# Side-chain replacements in an antibody Fv designed against DsrD

The target was the protein DsrD from Archaeoglobi: MADYTEEDKQKVLAQLSKKTWKIPELAKILKMDKKVVKKIVQDLINEGVAGYWSSGSTTYVATKEYIEELEKKRAEG

The starting design was an antibody Fv with a heavy chain (HC) and a light chain (LC): VH: QITLKESGPTLVKPTQTLTLTCTVSGFSVKDSYVNWIRQPPGKALEWLGVIYKSGEADYNAAFMSRLTITKDNSKNQVVLTMNNMDPVDTATYYCAREYDVGDSEAFDYWGQGTLVTVSS VL: DIQMTQSPSSLSASVGDRVTITCKASQDIFTELAWYQQKPGKAPKLLIYDTSRRYTGVPDRFSGSGYGTDFTFTISSLQPEDIATYFCQQYLLTTLTFGQGTKLEIK

Here is the predicted structure of the unmutated complex.
Amino acid sequence: MADYTEEDKQKVLAQLSKKTWKIPELAKILKMDKKVVKKIVQDLINEGVAGYWSSGSTTYVATKEYIEELEKKRAEG
Amino acid sequence: QITLKESGPTLVKPTQTLTLTCTVSGFSVKDSYVNWIRQPPGKALEWLGVIYKSGEADYNAAFMSRLTITKDNSKNQVVLTMNNMDPVDTATYYCAREYDVGDSEAFDYWGQGTLVTVSS
Amino acid sequence: DIQMTQSPSSLSASVGDRVTITCKASQDIFTELAWYQQKPGKAPKLLIYDTSRRYTGVPDRFSGSGYGTDFTFTISSLQPEDIATYFCQQYLLTTLTFGQGTKLEIK
């Protein structure tokens, strides 16, 4: 089974707190395999740290904290 | 021309280990995601797993206790090993290349498939 | 895992008809969905990815739409060579799952 290190997980988490990402974009920036990044993101979502966020027809990932701030700003207009 | 071809035994007895080899041409397994998918007769396709570009693999949890997927970049081959075969594992087994565009994990090229029958 | 449920399980239509097949996901998959054509004894062929994007060389009569959990595949004008089973596939999660298929026959 493909593994990732805690260092890789922290790299992904750090980026998810900065903006919303498409997984291939995030993988390119981190110079990581996109499937490894997807697995890390899925684990972070299962842990309740990250989530999906959508704008129009496009789906992104970010930390729950970042998503909450985006949703707050959207509601405030 | 892009091709994938599955090869290996077509008849396996219960409890035996199945080994299938996917030989590809027209692209490199080094730079691609190759997946194994099976289709029991008259039933839906079941995803088994994928070999990463790195040579590591990921598996469907339902099968991961008895699956191993490996590859040999120099031979352009991906190998599926499935232990403890059972009659319910009777299916056509495919290898397929992932369409690596954007977020897509669809499969744009498939082998012709090989029917593996598990019977005493 | 995400369950993909197609309807109808089979249908029969005439050449020139508009054919519609639906696929429902057990959870939100946003747009991460593909459609395939499979003829008897053959491997599947990719038709649509990302819900609505046609794969290279796929005729314009094939289209897809949807978002979230409800997806539609359409053949605008059925041709004799379109006899096949059609199925969807989600790729939101690492474990990929397929619909059970819709068998399409010509009257």

The site centred on a DsrD helix rich in positive charge, carrying Lys34, Lys35, Lys38 and Lys39, with Asp33 just before it and Gln42 farther along. Acidic HC side chains met these lysines, while the LC backbone hydrogen-bonded to Lys38 and Gln42. Around the helix, the HC reached DsrD's N-terminus and the region of Pro24, and the LC lay against the strands bearing Tyr52, Ser54 and Thr59.

Every structure and binding effect described here was predicted by computation, and none was measured. Antibody residues are labelled HC or LC and numbered sequentially along each chain; all other residues belong to DsrD. Each variant was built on and compared with the parent, meaning the best design up to that point.

## 1. HC Tyr52→Leu

In CDR-H2, HC Tyr52 rested against DsrD Ala2, Lys35 and Val36. With leucine in its place, the variant scored above the parent and became the new parent. Leucine kept the contact with Lys35, suggesting that a compact nonpolar group suited the lysine's hydrocarbon stem better than a large ring did.

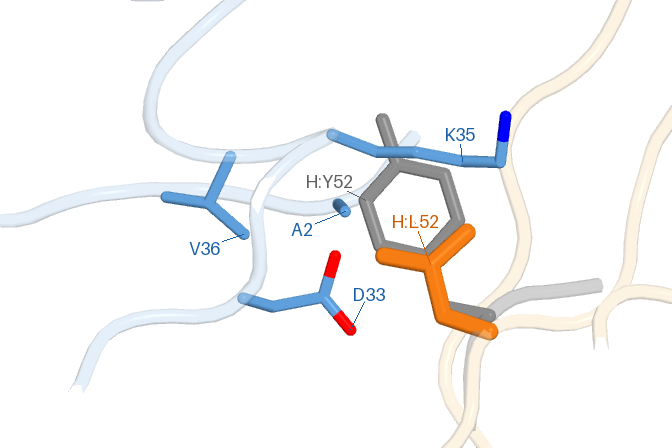
HC Tyr52→Leu near DsrD Ala2, Lys35 and Val36, with the old side chain gray, the new one orange and target residues blue. Each close-up shows one of several predicted models, with close polar atoms joined by dashes; the text counts only contacts that most of the models share.

## 2. HC Glu105→Asp

HC Glu105, in CDR-H3, formed salt bridges with Lys35 and Lys38 and also lay against Lys38. The shorter aspartate scored below the parent and was dropped. It kept those bridges and added another to Lys34, but the packing against Lys38 disappeared, as did that of HC Val50 against Lys35. The extra charge pairing apparently could not make up for a looser fit.

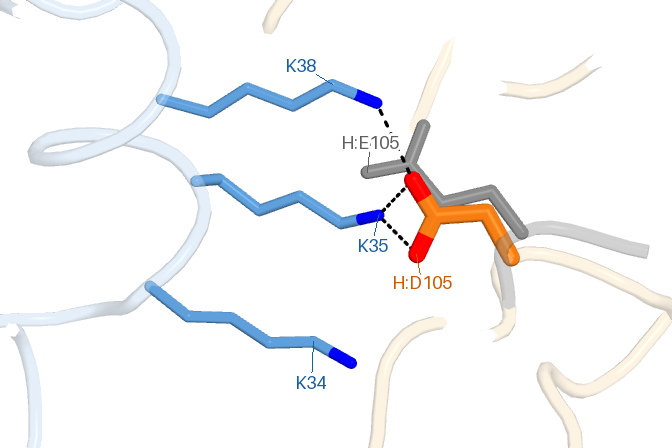
HC Glu105→Asp among DsrD Lys34, Lys35 and Lys38.

## 3. LC Leu93→Ser

LC Leu93, in CDR-L3, hydrogen-bonded to Lys38 through its backbone and leaned on Gln42. Serine scored above the parent and was carried forward. The backbone bond remained, and although serine gave up the Gln42 contact, neighbouring LC Thr94 now settled against Lys38 and Gln42. In this setting, the smaller residue may have let the loop sit closer to the helix.

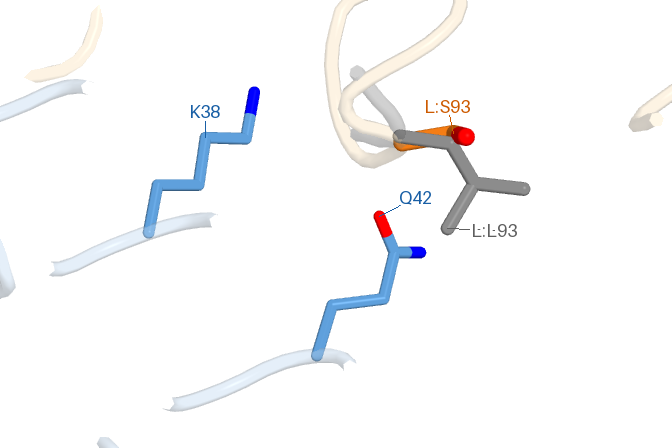
LC Leu93→Ser beside DsrD Lys38 and Gln42.

## 4. LC Thr94→His

LC Thr94 touched Lys38, Lys39 and Gln42, and hydrogen-bonded to Gln42 through both backbone and side chain. The histidine variant scored below the parent, so threonine stayed. Histidine retained only the Lys39 contact. Elsewhere, LC Phe30 reached Ser54 and HC Val50 lost touch with Lys35. The ring was probably too bulky to reproduce the bonding geometry of threonine's small hydroxyl side chain.

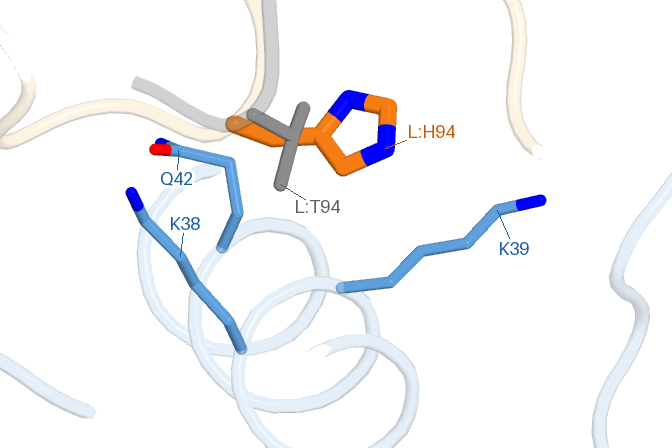
LC Thr94→His with DsrD Lys38, Lys39 and Gln42.

## 5. HC Tyr33→Gln

HC Tyr33, in CDR-H1, hydrogen-bonded to DsrD Asp33 and spread across Asp33, Lys34 and Lys35. Glutamine scored far below the parent and was discarded. The variant could not be placed reliably on DsrD, which left its contacts unknown. A plausible reading was that glutamine, though able to hydrogen-bond, lacked the broad, rigid face that covered the start of the helix.

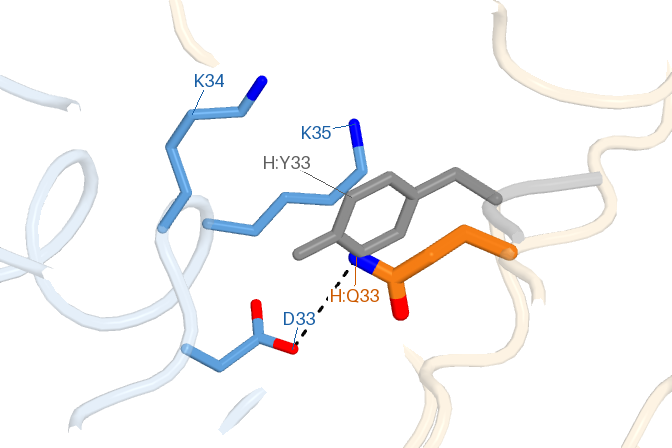
HC Tyr33→Gln near DsrD Asp33, Lys34 and Lys35.

## 6. HC Ala57→Thr and LC Ser93→Leu

HC Ala57, in CDR-H2, shared a backbone-to-backbone hydrogen bond with Ala2, while the LC Ser93 backbone bonded to Lys38. Together, the replacements scored far below the parent, and neither was kept.

HC Thr57 had no lasting contact with DsrD. LC Leu93 held the Lys38 bond and regained Gln42, but LC Thr94 lost its packing against both. Threonine's branching close to the main chain may have disturbed the pairing with Ala2, although the loss could not be divided between the two replacements.

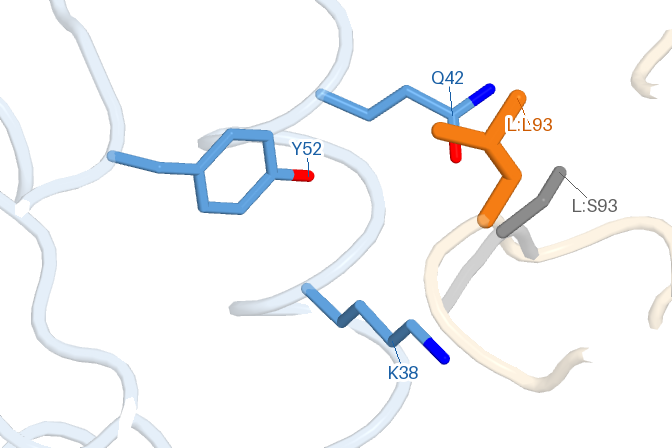
LC Ser93→Leu with DsrD Lys38, Gln42 and Tyr52.

## 7. HC Tyr33→Arg

Here arginine replaced the HC tyrosine that bonded to Asp33 and covered Asp33 through Lys35. The variant scored far below the parent, which remained unchanged. As with glutamine, no dependable model of the complex emerged. Arginine could in principle have paired with Asp33, but it also lacked the aromatic ring, and its positive charge was probably unwelcome beside the lysines.

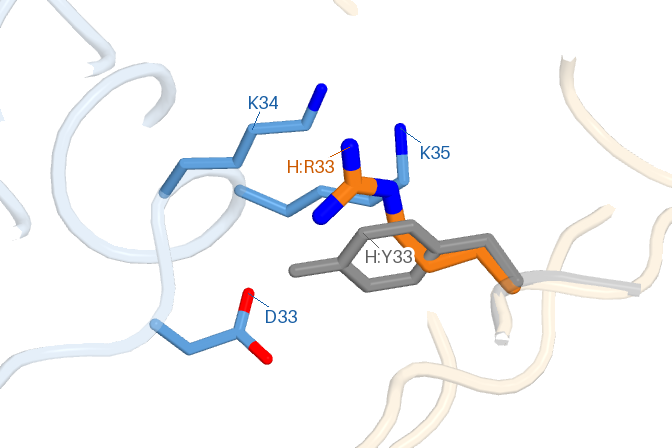
HC Tyr33→Arg, laid onto the parent's pose, near DsrD Asp33, Lys34 and Lys35.

## 8. HC Glu98→Tyr

HC Glu98, in CDR-H3, made a salt bridge with Lys35. Tyrosine at this position scored far below the parent and was set aside. Its ring touched Lys35 but could not balance the charge. HC Val50 also lost Lys35, and LC Thr94 lost its side-chain hydrogen bond and packing with Gln42. The missing charge and the added bulk likely both contributed.

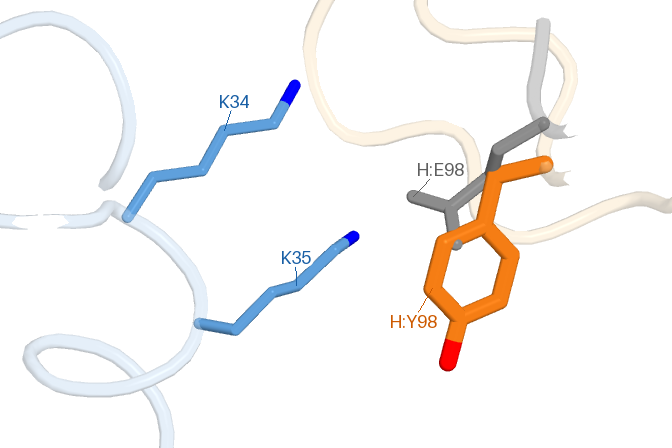
HC Glu98→Tyr beside DsrD Lys34 and Lys35.

## 9. HC Ala57→Lys and LC Ser93→Leu

Both original residues bonded through their backbones, HC Ala57 to Ala2 and LC Ser93 to Lys38. This pair scored far below the parent and went no further. HC Lys57 only grazed Met1, Ala2 and Asp3, while LC Leu93 kept the Lys38 bond and touched Gln42. As in variant 6, a large drop accompanied the loss of the Ala2 bond. That pointed toward HC position 57, though it was never changed alone.

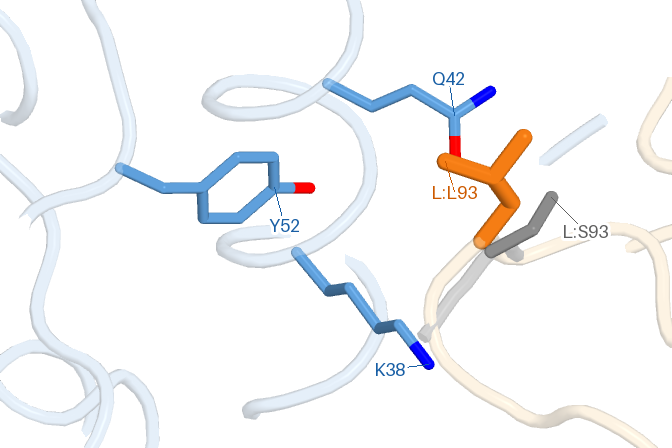
LC Ser93→Leu near DsrD Lys38, Gln42 and Tyr52.

## 10. HC Leu52→His

In the parent, HC Leu52 lay against Asp33 and Lys35. The histidine replacement scored far below it, and leucine was retained. Histidine touched the same residues. Meanwhile, HC Glu98 gained a salt bridge to Lys34, the LC Leu92 backbone bonded to Gln42, and LC Thr94 lost its packing there. These contacts did not explain so large a drop. Perhaps a polar ring was poorly suited to the stem of Lys35.

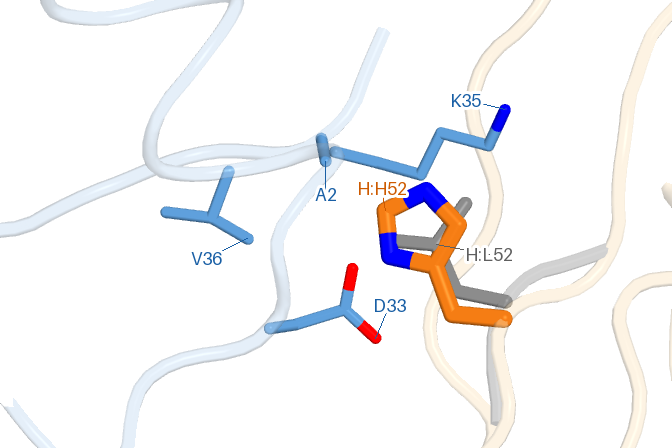
HC Leu52→His with DsrD Ala2, Asp33, Lys35 and Val36.

## 11. HC Glu56→Leu and HC Glu98→Asp

HC Glu56, in CDR-H2, rested on Ala2, and HC Glu98 paired with Lys35. The variant scored about level with the parent and was not adopted. Both new residues preserved those interactions. HC Leu52 gained contact with Ala2, while LC Thr94 lost its hydrogen bonds to Gln42. Set beside variant 8, this suggested that charge mattered more than length at HC position 98, although opposing effects could have cancelled.

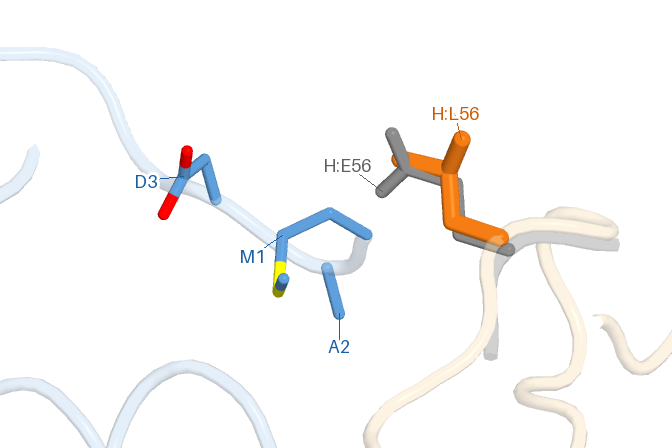
HC Glu56→Leu beside DsrD Met1, Ala2 and Asp3.

## 12. HC Ser104→Thr and LC Phe30→Val

HC Ser104, in CDR-H3, just brushed Lys34, whereas LC Phe30, in CDR-L1, sat against DsrD Tyr52 and Thr59. The combination scored below the parent and was left behind.

HC Thr104 made no consistent contact, and LC Val30 kept the phenylalanine's partners. LC Thr31 gained packing and a hydrogen bond with Ser57, and LC Glu32 bonded to Thr59, so the contacts offered no clear cause. Valine may have covered the strands less fully, or threonine may have strained CDR-H3.

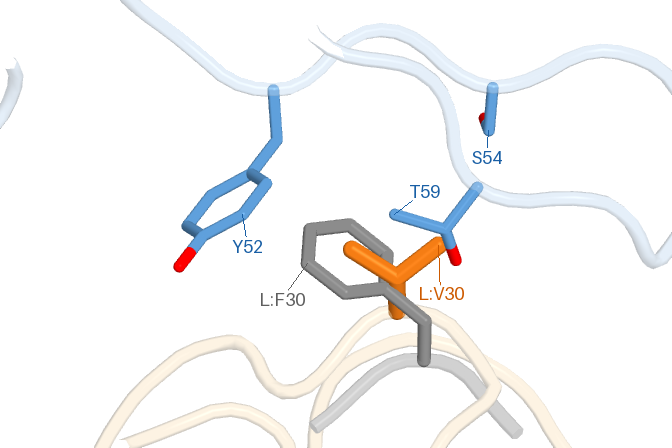
LC Phe30→Val with DsrD Tyr52, Ser54 and Thr59.

## 13. HC Val50→Asp and HC Glu105→Gln

HC Val50, in CDR-H2, touched Lys35, and HC Glu105 formed salt bridges with Lys35 and Lys38. With both replaced, the design scored below the parent and was not kept. HC Asp50 made a new salt bridge to Lys35, while neutral HC Gln105 lay against Lys35 and hydrogen-bonded to Lys38. The cost may have come from losing the charge partner of Lys38, from burying an acid where valine had been, or from both.

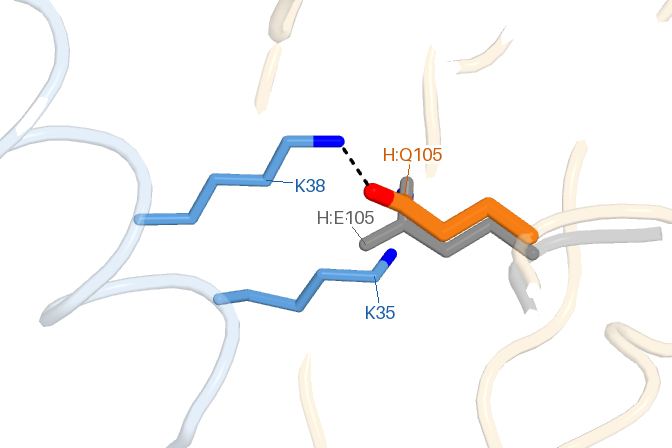
HC Glu105→Gln beside DsrD Lys35 and Lys38.

## 14. HC Asp103→Glu and LC Glu32→Arg

HC Asp103, in CDR-H3, lay against Pro24, while LC Glu32, in CDR-L1, had no regular partner on DsrD. This variant scored above the parent, and both replacements were carried forward.

HC Glu103 stayed against Pro24 and added a hydrogen bond to the Ile23 backbone, plausibly because of its longer reach. LC Arg32 only skimmed Thr59. The new bond was the more visible explanation, but the charge reversal could also have helped, and neither replacement was tested alone.

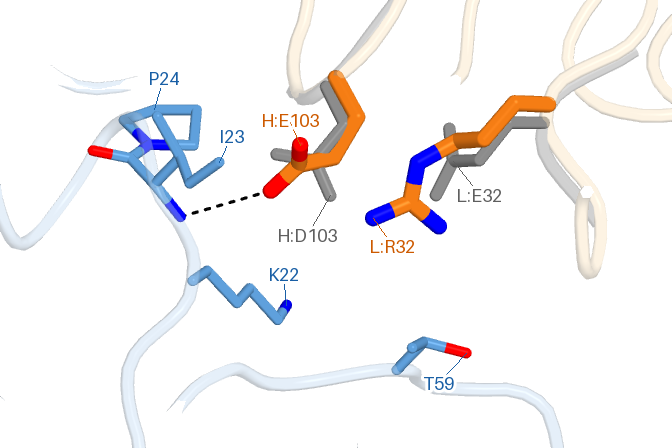
HC Asp103→Glu and LC Glu32→Arg with DsrD Lys22, Ile23, Pro24 and Thr59.

## 15. LC Ser93→Leu

LC Ser93, still bonded through its backbone to Lys38, was this time the only residue changed. Leucine scored about the same as the parent, so serine remained. The backbone bond persisted and leucine touched Gln42, while LC Thr94 lost its packing against Lys38. Serine's advantage in variant 3 therefore seemed to depend on the surrounding sequence. The result also added to the suspicion around HC position 57 in variants 6 and 9, though those had a different parent.

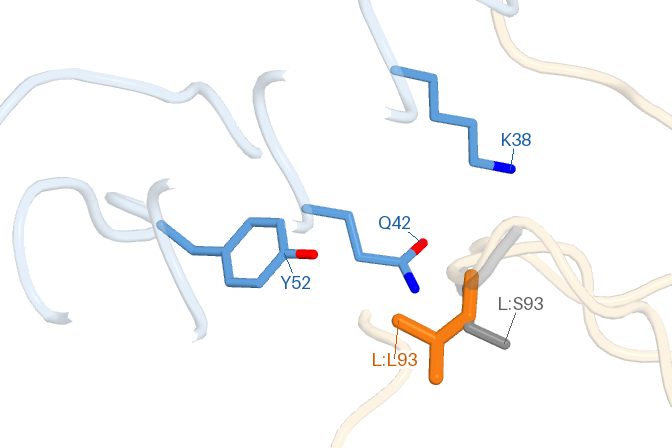
LC Ser93→Leu alongside DsrD Lys38, Gln42 and Tyr52.

## 16. HC Leu52→Asn and LC Leu92→Trp

HC Leu52 now touched Ala2 and Lys35. LC Leu92, in CDR-L3, rested on DsrD Tyr52 and bonded to Lys38 through its backbone. The double replacement scored far below the parent and was dropped.

HC Asn52 made only glancing contact with Asp33 and Lys35. LC Trp92 preserved the leucine's interactions, but HC Glu105 lost its packing against Lys38. A polar residue at HC position 52 may again have been costly, though crowding by the tryptophan could not be excluded.

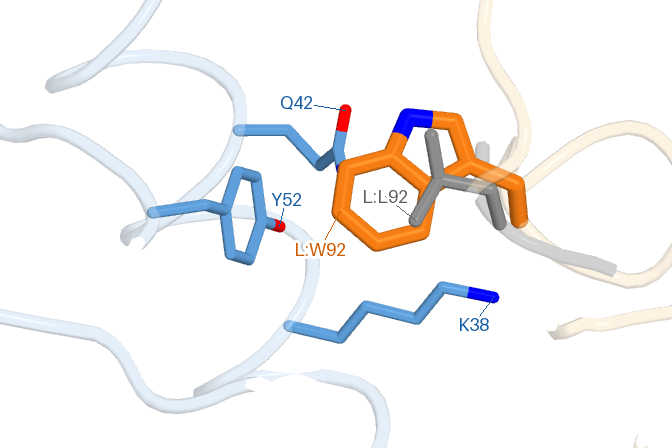
LC Leu92→Trp with DsrD Lys38, Gln42 and Tyr52.

## The best design

Variant 14 was the best overall. It carried HC Tyr52→Leu, HC Asp103→Glu, LC Glu32→Arg and LC Leu93→Ser, scored far above the starting design, and had a confidently predicted interface.

Its sequence was: VH: QITLKESGPTLVKPTQTLTLTCTVSGFSVKDSYVNWIRQPPGKALEWLGVILKSGEADYNAAFMSRLTITKDNSKNQVVLTMNNMDPVDTATYYCAREYDVGESEAFDYWGQGTLVTVSS VL: DIQMTQSPSSLSASVGDRVTITCKASQDIFTRLAWYQQKPGKAPKLLIYDTSRRYTGVPDRFSGSGYGTDFTFTISSLQPEDIATYFCQQYLSTTLTFGQGTKLEIK

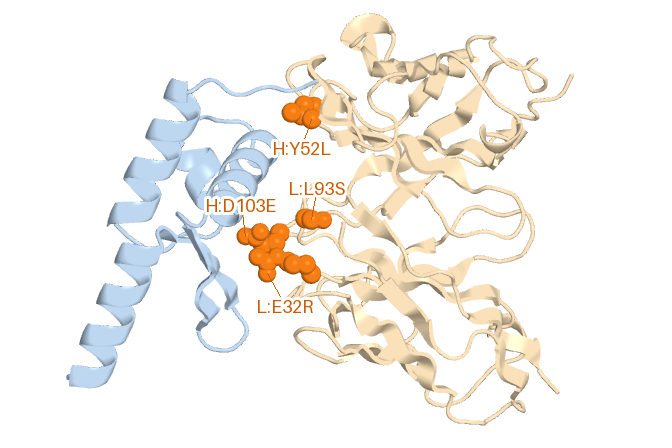
The whole final complex, with DsrD pale blue, the Fv pale orange and the side chains that differ from the start as orange spheres.

## What DsrD wanted from a binder

The predictions favored acidic side chains around the lysine-rich helix: HC Asp100 for Lys34, HC Glu98 for Lys35, HC Glu105 for Lys35 and Lys38, and HC Asp58 for Lys39. Fit appeared to matter alongside charge. Aspartate seemed tolerable at HC position 98, but glutamate was preferred at HC position 105, and new salt bridges did not guarantee better predicted binding.

At the start of the helix, the models favored tyrosine at HC position 33 and a compact, nonpolar leucine at HC position 52. Farther along, the backbone of LC residues 91 to 93 held Lys38, and the small hydroxyl side chain of LC Thr94 suited Gln42. Serine at LC position 93 matched or exceeded leucine. Paired replacements gave more tentative support to HC Ala57 at DsrD's N-terminus, LC Phe30 on the strands, and HC Glu103 together with LC Arg32.

The predictions argued most strongly against glutamine or arginine at HC position 33, histidine at HC position 52 and a bulky neutral ring at HC position 98. Larger residues at HC position 57 also looked worth avoiding, since even a contact made by the backbone can depend on the side chain attached to it.